Client: One aspartate on my target, a DUF302 domain-containing protein from Alphaproteobacteria, sits in a loop beside a largely helical site. How does my nanobody meet it?

The target sequence: MTKAALQTVAFSESGTAATSFQRALSSTLPVEEIVTRLKDRILAADLWVLHEINPQMLLHRGGYDIGPARQILFFHPRLMSRLLAADSAALLEVPLKFAVIGFREGRTELRWLDPGKAFARYRSPALAALGDELADVCESIVAGLDP

The starting nanobody: QVQLVESGGGLVQPGGSLRLSCAASGSKFRILVMGWYRQAPGKQRELVAHILLLGTTEYADSVKGRFTISRDNAKNTVYLQMNSLKPEDTAVYYCNEFSGPLTEEALRTGTGYASWGQGTQVTVSS

The predicted pose of the binder on its target:
């Protein structure tokens, strides 16, 4: 039987596709360094790193070759308790996530959903307030990544 | 640059109480880790307590049960409530914002790229 060949897939270079519901940062640091700093700062924010997903590794196992990418999932039981008490339908919105992509030109891009916008779609003032608080926490986490 | 200003030190009798404050300025974002260190004359600076953004704390064994660290994130301010003070608590107390890795060794020693205040004197004597 013939071996499956890897299919190289380039990331789109559109980084200019800003969205009103996402926040984004660029850096010249490599993906692995940004991920290391992110995990440290999530812990400093008193949050739990729940899971790390490596799309590069997963796609390679599926027969595709891509550049580096990572997703970092994070939250906290105390925040989960507040969210569920405010509106259990919002369980879909958590854990929160940072996405990190390395482009061929040496640019690393970090993106996350704005929790303030995501939670405001629900009809709960308590959830909207939690979303605003978490948006501020996310900004504080990323503020020191690439001084 | 983050600037840190300590206040609340003074002279107190053994068994007394003091409350220290440290206000941070120069950052529009919340400081993730704040702490208190102290240094007595002729001795090395030592960790007293630190507090993470959402409230998790850690204390030096010598102050557990007597000192309480807290923070007000809206003001980027950290407090140290010191009760049951002893003469061995006499020192200059410094606050800092910690920017290095959150390892036990780095936090204990206060090493890394941390900003420090000018200090406030606490004197415990009869």
């Amino acid at each position: 039987m013939t071996k499956a060949a890897l299919q190289t897939v380039a990331f789109s270079e559109s980084g200019t596709a800003a969205t009103s519901f996402q926040r984004a940062l660029s850096s010249t640091l490599p993906v692995e360094e940004i991920v290391t700093r992110l995990k440290d700062r999530i812990l400093a924010a008193d949050l739990w790193v729940l899971h790390e997903i490596n799309p590069q590794m997963l796609l390679h196992r599926g027969g595709y070759d891509i550049g580096p990418a990572r997703q970092i999932l994070f939250f906290h039981p105390r925040l989960m308790s507040r969210l569920l008490a405010a509106d259990s339908a919002a369980l879909l919105e958590v854990p929160l996530k940072f996405a990190v992509i390395g482009f061929r030109e040496g640019r690393t891009e970090l993106r996350w959903l704005d929790p303030g916008k995501a939670f405001a779609r629900y009809r709960s003032p308590a959830l909207a307030a939690l979303g605003d608080e978490l948006a501020d926490v996310c900004e504080s986490i990323v503020a020191g990544l690439d001084p | 640059q983050v600037q840190l200003v300590e206040s609340g030190g003074g002279l107190v009798q053994p068994g007394g109480s003091l409350r220290l404050s440290c206000a941070a300025s120069g950052s529009k974002f919340r400081i993730l880790v704040m702490g208190w260190y102290r240094q007595a004359p002729g001795k090395q600076r030592e960790l007293v307590a630190h507090i993470l953004l959402l409230g998790t704390t850690e204390y030096a064994d010598s102050v557990k049960g007597r000192f309480t660290i807290s923070r007000d994130n809206a003001k980027n301010t950290v407090y140290l409530q010191m009760n049951s003070l002893k003469p061995e608590d006499t020192a200059v107390y410094y606050c800092n914002e910690f920017s290095g890795p959150l390892t036990e060794e780095a936090l204990r020693t206060g090493t890394g790229y941390a900003s420090w205040g000018q200090g406030t004197q606490v004197t415990v004597s009869s």

Consultant: That is Asp46, numbering each chain sequentially, without an antibody scheme. The nanobody's CDR2 loop gathers around it, while CDR1 and CDR3 lie against the helices. Every structure and change in binding here is a prediction, not a measurement.

Client: What does editing the nanobody's Thr56 to Asn, in CDR2, do?

Consultant: It comes out far behind in the prediction. Thr56 hydrogen-bonds to the target's Asp46 through backbone and side chain, whereas the Asn candidate cannot be placed reliably. The longer amide probably cannot reproduce the hydroxyl's geometry.

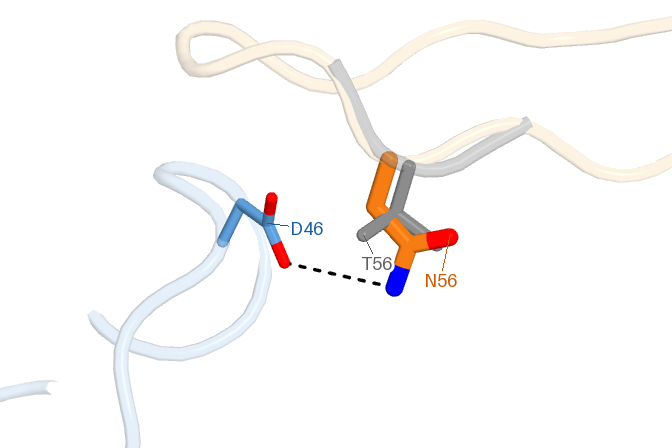
Thr56 to Asn beside Asp46, with the old side chain gray, the new one orange and target residues blue. These views use one predicted model apiece and draw its polar contacts as dashes; only those that persist from model to model count as bonds in the text.

Client: And Glu104 to Tyr, in CDR3?

Consultant: That is predicted to be neutral. Glu104 has no consistent contact, and although Tyr reaches the target's Leu43, this brings no evident gain. The starting nanobody remains the parent sequence, the one each candidate is built on and compared with.

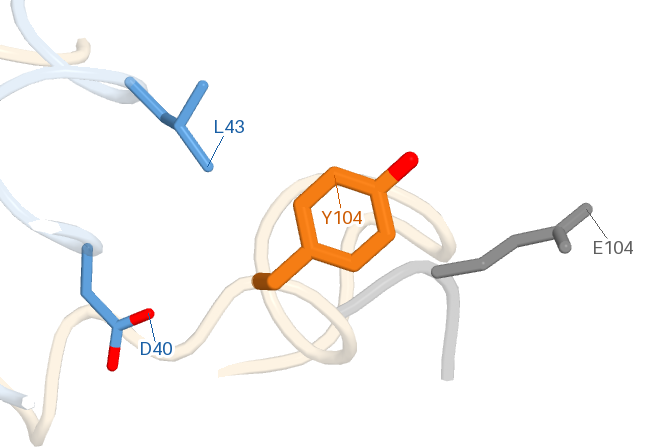
Glu104 to Tyr near the target's Asp40 and Leu43, with the old binder laid onto the new pose.

Client: What about Leu52 to Gln, in CDR2?

Consultant: It ranks lower. Leu52 rests against the target's Asp46, and with Gln the binding mode is uncertain. Even beside a charged residue, a nonpolar shape may fit better than an amide.

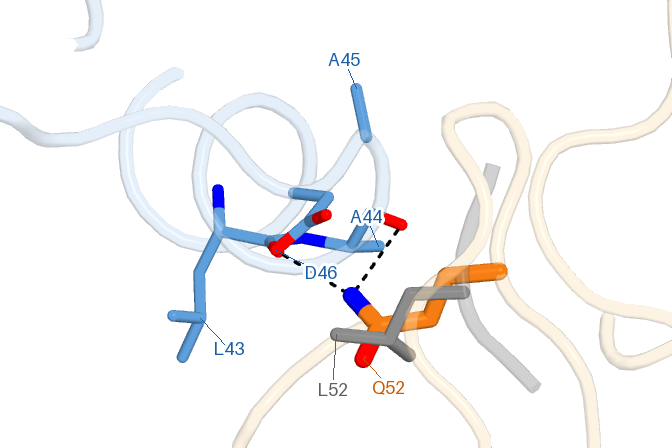
Leu52 to Gln near target residues Leu43 to Asp46.

Client: Leu52 to Met?

Consultant: By the model, it is much less likely to bind. No dependable arrangement replaces leucine's contact with the target's Asp46. Met is also hydrophobic, so leucine's compact, branched shape seems to matter.

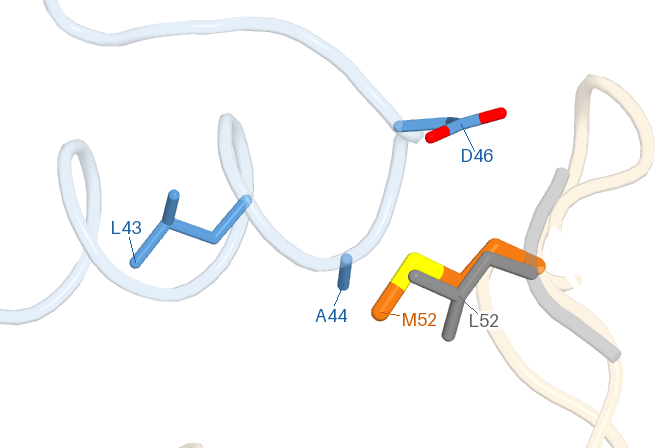
Leu52 to Met near the target's Leu43, Ala44 and Asp46.

Client: Leu53 to Glu together with Thr56 to Lys, both in CDR2?

Consultant: The pair ranks far lower, with no trustworthy complex. Glu puts a charge where Leu53 met the target's nonpolar Ala45 and Val137, and Lys removes the hydroxyl that bonded to Asp46. Either could be responsible.

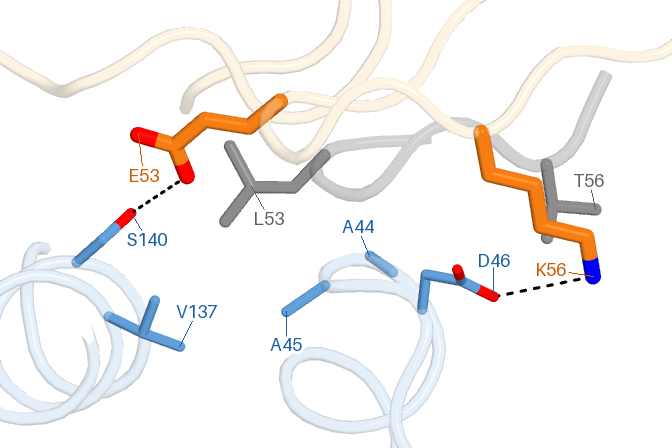
Leu53 to Glu and Thr56 to Lys near the target's Ala45, Asp46 and Val137.

Client: Leu53 to Ala, alone?

Consultant: This is a much poorer predicted binder, and its position on the target is unresolved. A methyl group presumably cannot span the target's Ala45 and Val137 as leucine does.

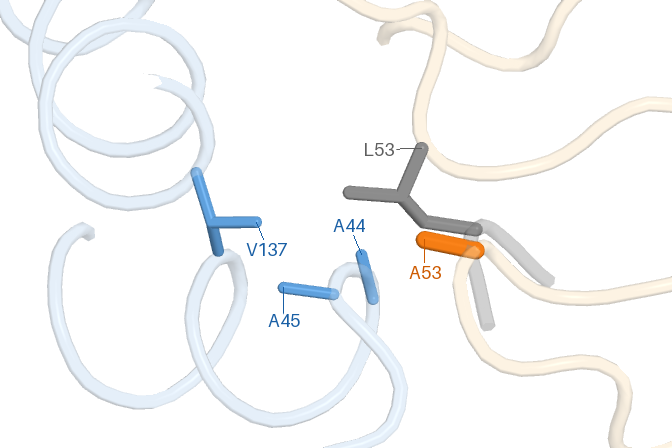
Leu53 to Ala near the target's Ala44, Ala45 and Val137.

Client: Leu52 to Trp?

Consultant: It is predicted to be strongly deleterious, with no reliable docking. The indole may crowd the spot beside the target's Asp46. With Gln and Met, this suggests a space closely matched to leucine.

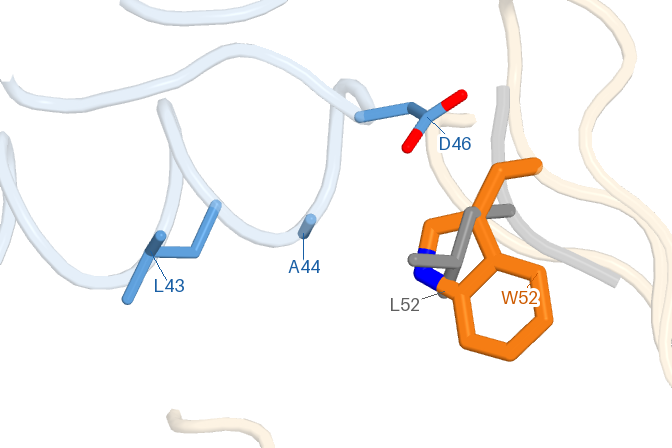
Leu52 to Trp near the target's Leu43, Ala44 and Asp46.

Client: Phe29 to Ile in CDR1, plus Thr56 to Ser?

Consultant: The candidate ranks about level, so the parent sequence stays. Ile keeps phenylalanine's contacts with the target's Ser140 and Ala143 but loses Glu139. Ser preserves the hydrogen bonding to Asp46, consistent with a short hydroxyl side chain being what position 56 needs.

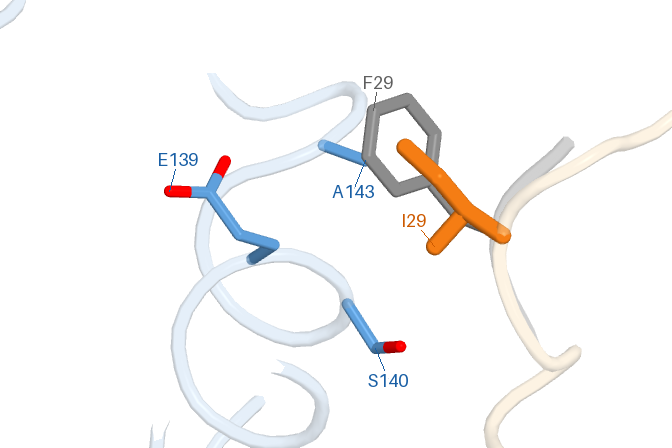
Phe29 to Ile near the target's Glu139, Ser140 and Ala143.

Client: Leu32 to Val, in CDR1?

Consultant: The prediction puts it far behind. Leu32 nestles among the target's Arg41, Ala44, Ala45 and Ser140. Val yields no credible complex, perhaps because it is too short to fill that space.

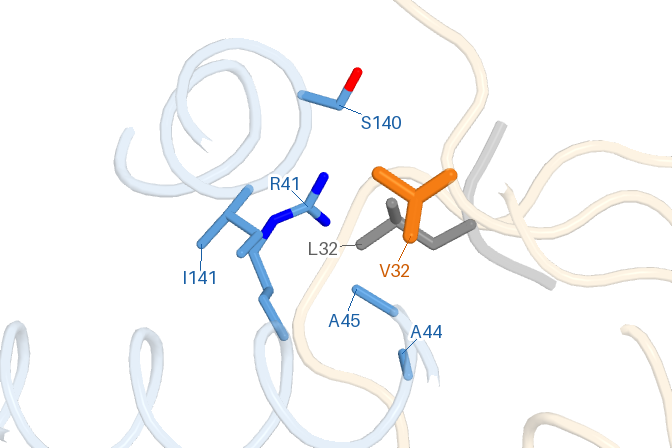
Leu32 to Val near the target's Arg41, Ala44, Ala45 and Ser140.

Client: Leu102 to Phe, in CDR3?

Consultant: It comes out ahead in the prediction and becomes the parent sequence. Leu touched the target's Leu43 and Ala44, while Phe touches Asp40 and Ala44. The broad ring may lie better along this helix.

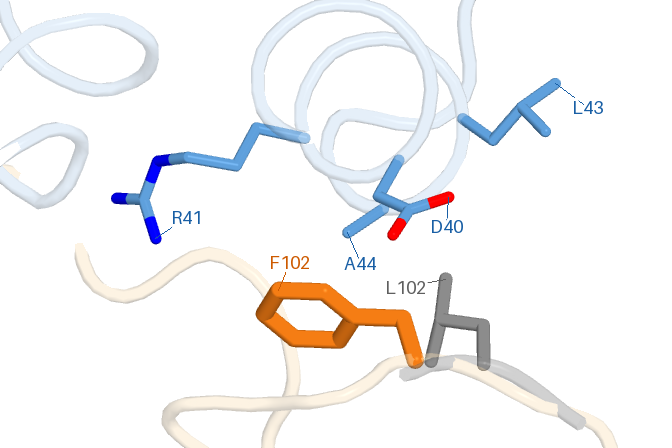
Leu102 to Phe near the target's Asp40, Leu43 and Ala44.

Client: Arg30 to Leu in CDR1, with Thr103 to Ile in CDR3?

Consultant: Together they make a better predicted binder, and both carry forward. Leu30 trades arginine's salt bridge to the target's Asp136 for packing against Asp136 and Val137, keeping the backbone hydrogen bond to Ser140. Thr103 had no stable contact, but Ile covers Ala44, which Phe102 leaves, and bonds to Asp40 through its backbone.

Elsewhere, the nanobody's Gly100 gains a backbone bond to the target's Arg41. Its Leu54 gains one to Asp46 and exchanges contact with Leu47 for His76. Added nonpolar packing may help, but neither edit can be credited alone.

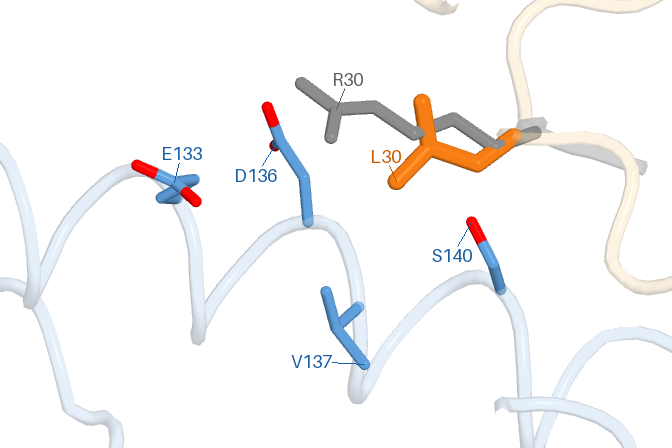
Arg30 to Leu near the target's Asp136, Val137 and Ser140.

Client: Leu32 to Arg?

Consultant: It ranks far lower, and the model cannot settle on a complex. A long, charged side chain probably fits badly between the target's Ala44, Ala45 and Ser140, especially beside its positive Arg41. As with Val, leucine's fit appears hard to replace.

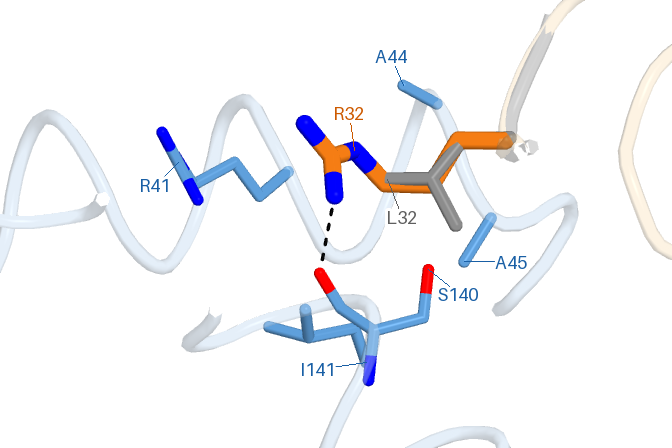
Leu32 to Arg near the target's Arg41, Ala44, Ala45 and Ser140.

Client: Pro101 to Ser, in CDR3?

Consultant: The model finds it less likely to bind. Pro lies against the target's Arg37 and Pro147. Ser loses Pro147 but keeps Arg37, hydrogen-bonding to it and to the backbone of Gly144. Those bonds may not repay the loss of proline's rigidity.

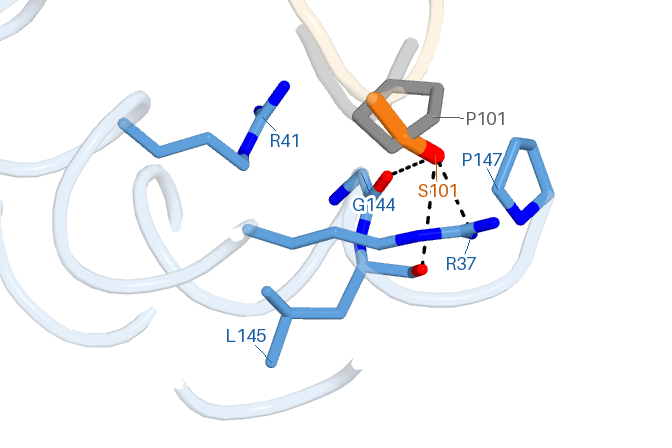
Pro101 to Ser near the target's Arg37, Gly144 and Pro147.

Client: Leu54 to Phe, in CDR2?

Consultant: The prediction is essentially unchanged, so Leu stays. Phe keeps the contacts with the target's Asp46, gives up His76 and a backbone bond to Arg78, and leans on Arg78 and Val137 instead. The exchanges seem to balance.

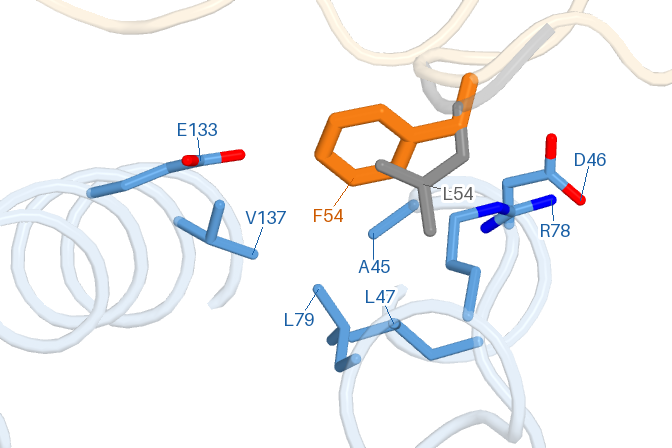
Leu54 to Phe near the target's Asp46, Arg78 and Val137.

Client: Leu30 to Asn?

Consultant: That is a poorer predicted binder. The backbone bond to the target's Ser140 survives, but packing against Asp136 and Val137 disappears. The nanobody's Leu54 also loses His76 and its backbone bond to Asp46, returning to Leu47. This suggests leucine's nonpolar surface is useful at position 30.

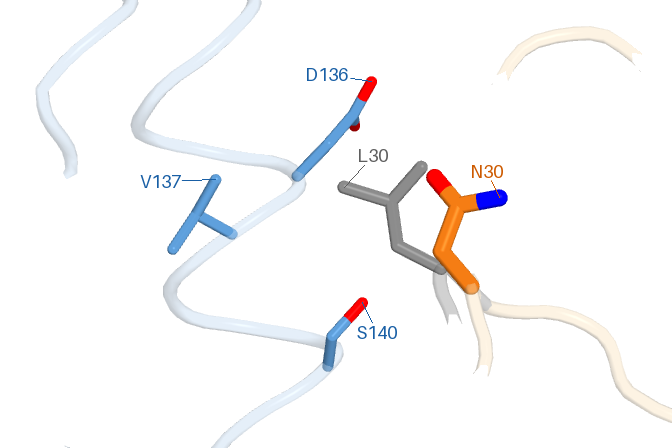
Leu30 to Asn near the target's Asp136, Val137 and Ser140.

Client: Glu104 to Tyr, on the current parent sequence?

Consultant: It comes out far ahead in the prediction and is kept. Here Glu104 already touches the target's Asp40 and Leu43, with a backbone bond to Asp40. Tyr retains these, adds Ala44 and removes a negative charge beside Asp40. The same edit was neutral earlier, so the intervening edits have probably positioned CDR3 to use the ring.

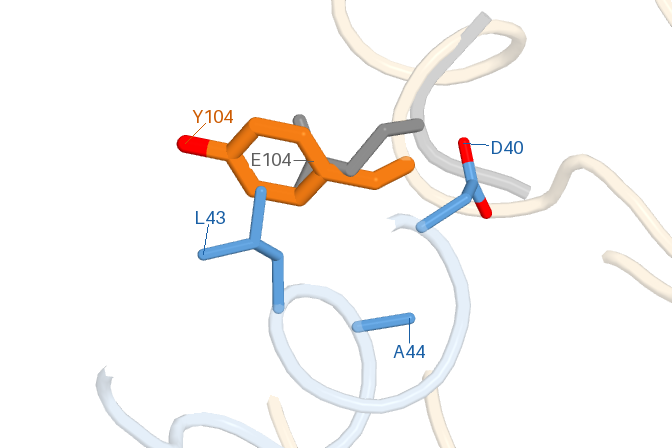
Glu104 to Tyr near the target's Asp40, Leu43 and Ala44.

Client: And Leu52 to Gln in this background?

Consultant: It ranks lower. Gln still touches the target's Asp46 and adds hydrogen bonds to the backbone of Leu43 and Ala44. However, the nanobody's Leu54 and Gly55 lose their backbone bonds to Asp46, and its Leu32 loses Ala45. The new bonds seem to cost the surrounding fit.

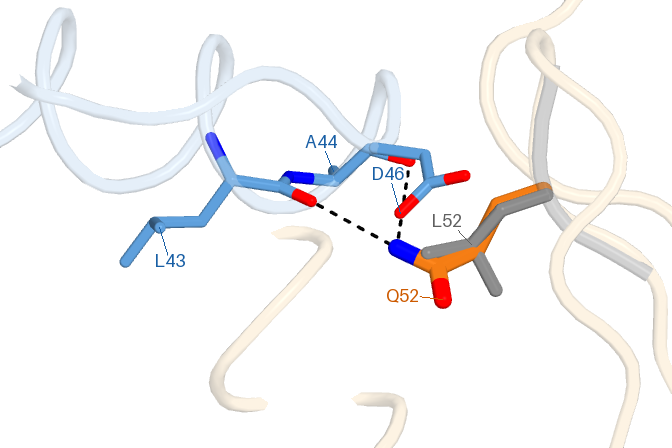
Leu52 to Gln near the target's Leu43, Ala44 and Asp46.

Client: Gly55 to His, in CDR2?

Consultant: It is predicted to be neutral and is not kept. Either residue bonds to the target's Asp46 through its backbone, and the imidazole adds no contact.

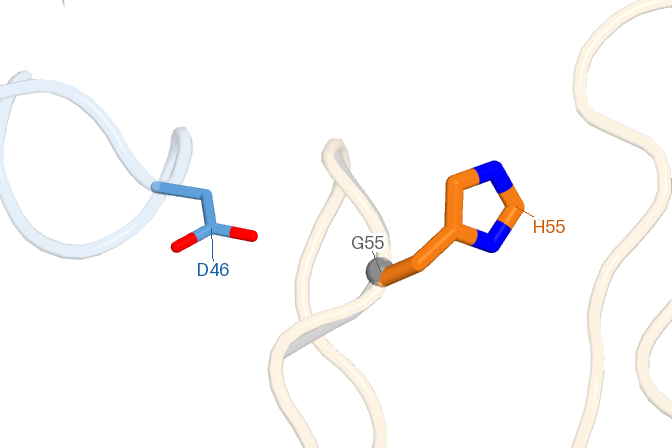
Gly55 to His beside the target's Asp46.

Client: Which design is best overall?

Consultant: The one carrying Arg30 to Leu, Leu102 to Phe, Thr103 to Ile and Glu104 to Tyr. It is a far better predicted binder than the start, with a confidently modelled interface.

Its sequence: QVQLVESGGGLVQPGGSLRLSCAASGSKFLILVMGWYRQAPGKQRELVAHILLLGTTEYADSVKGRFTISRDNAKNTVYLQMNSLKPEDTAVYYCNEFSGPFIYEALRTGTGYASWGQGTQVTVSS

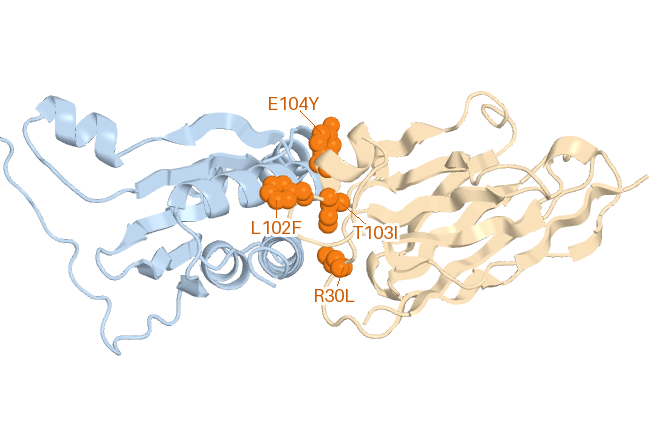
The final complex, with the target pale blue, the binder pale orange and side chains that differ from the start as orange spheres.

Client: What does this target want from a binder?

Consultant: The predictions favor a CDR2 that holds the target's Asp46 through the backbone of positions 54 to 56 and a small hydroxyl side chain at 56. They favor leucines at binder positions 32, 52 and 53, fitted around the target's Ala44, Ala45 and Asp46, and another at 30 against Val137. In CDR3, they favor Pro101 followed by Phe, Ile and Tyr along the helix from Thr36 to Ala44, with backbone bonds to Asp40.

Binder positions 29, 54 and 55 appear more tolerant. The predictions argue against reshaping or charging the leucines at 32, 52 and 53, lengthening the side chain at 56, or trading nonpolar packing for polar groups at 30, 52 and 101, even where new hydrogen bonds form.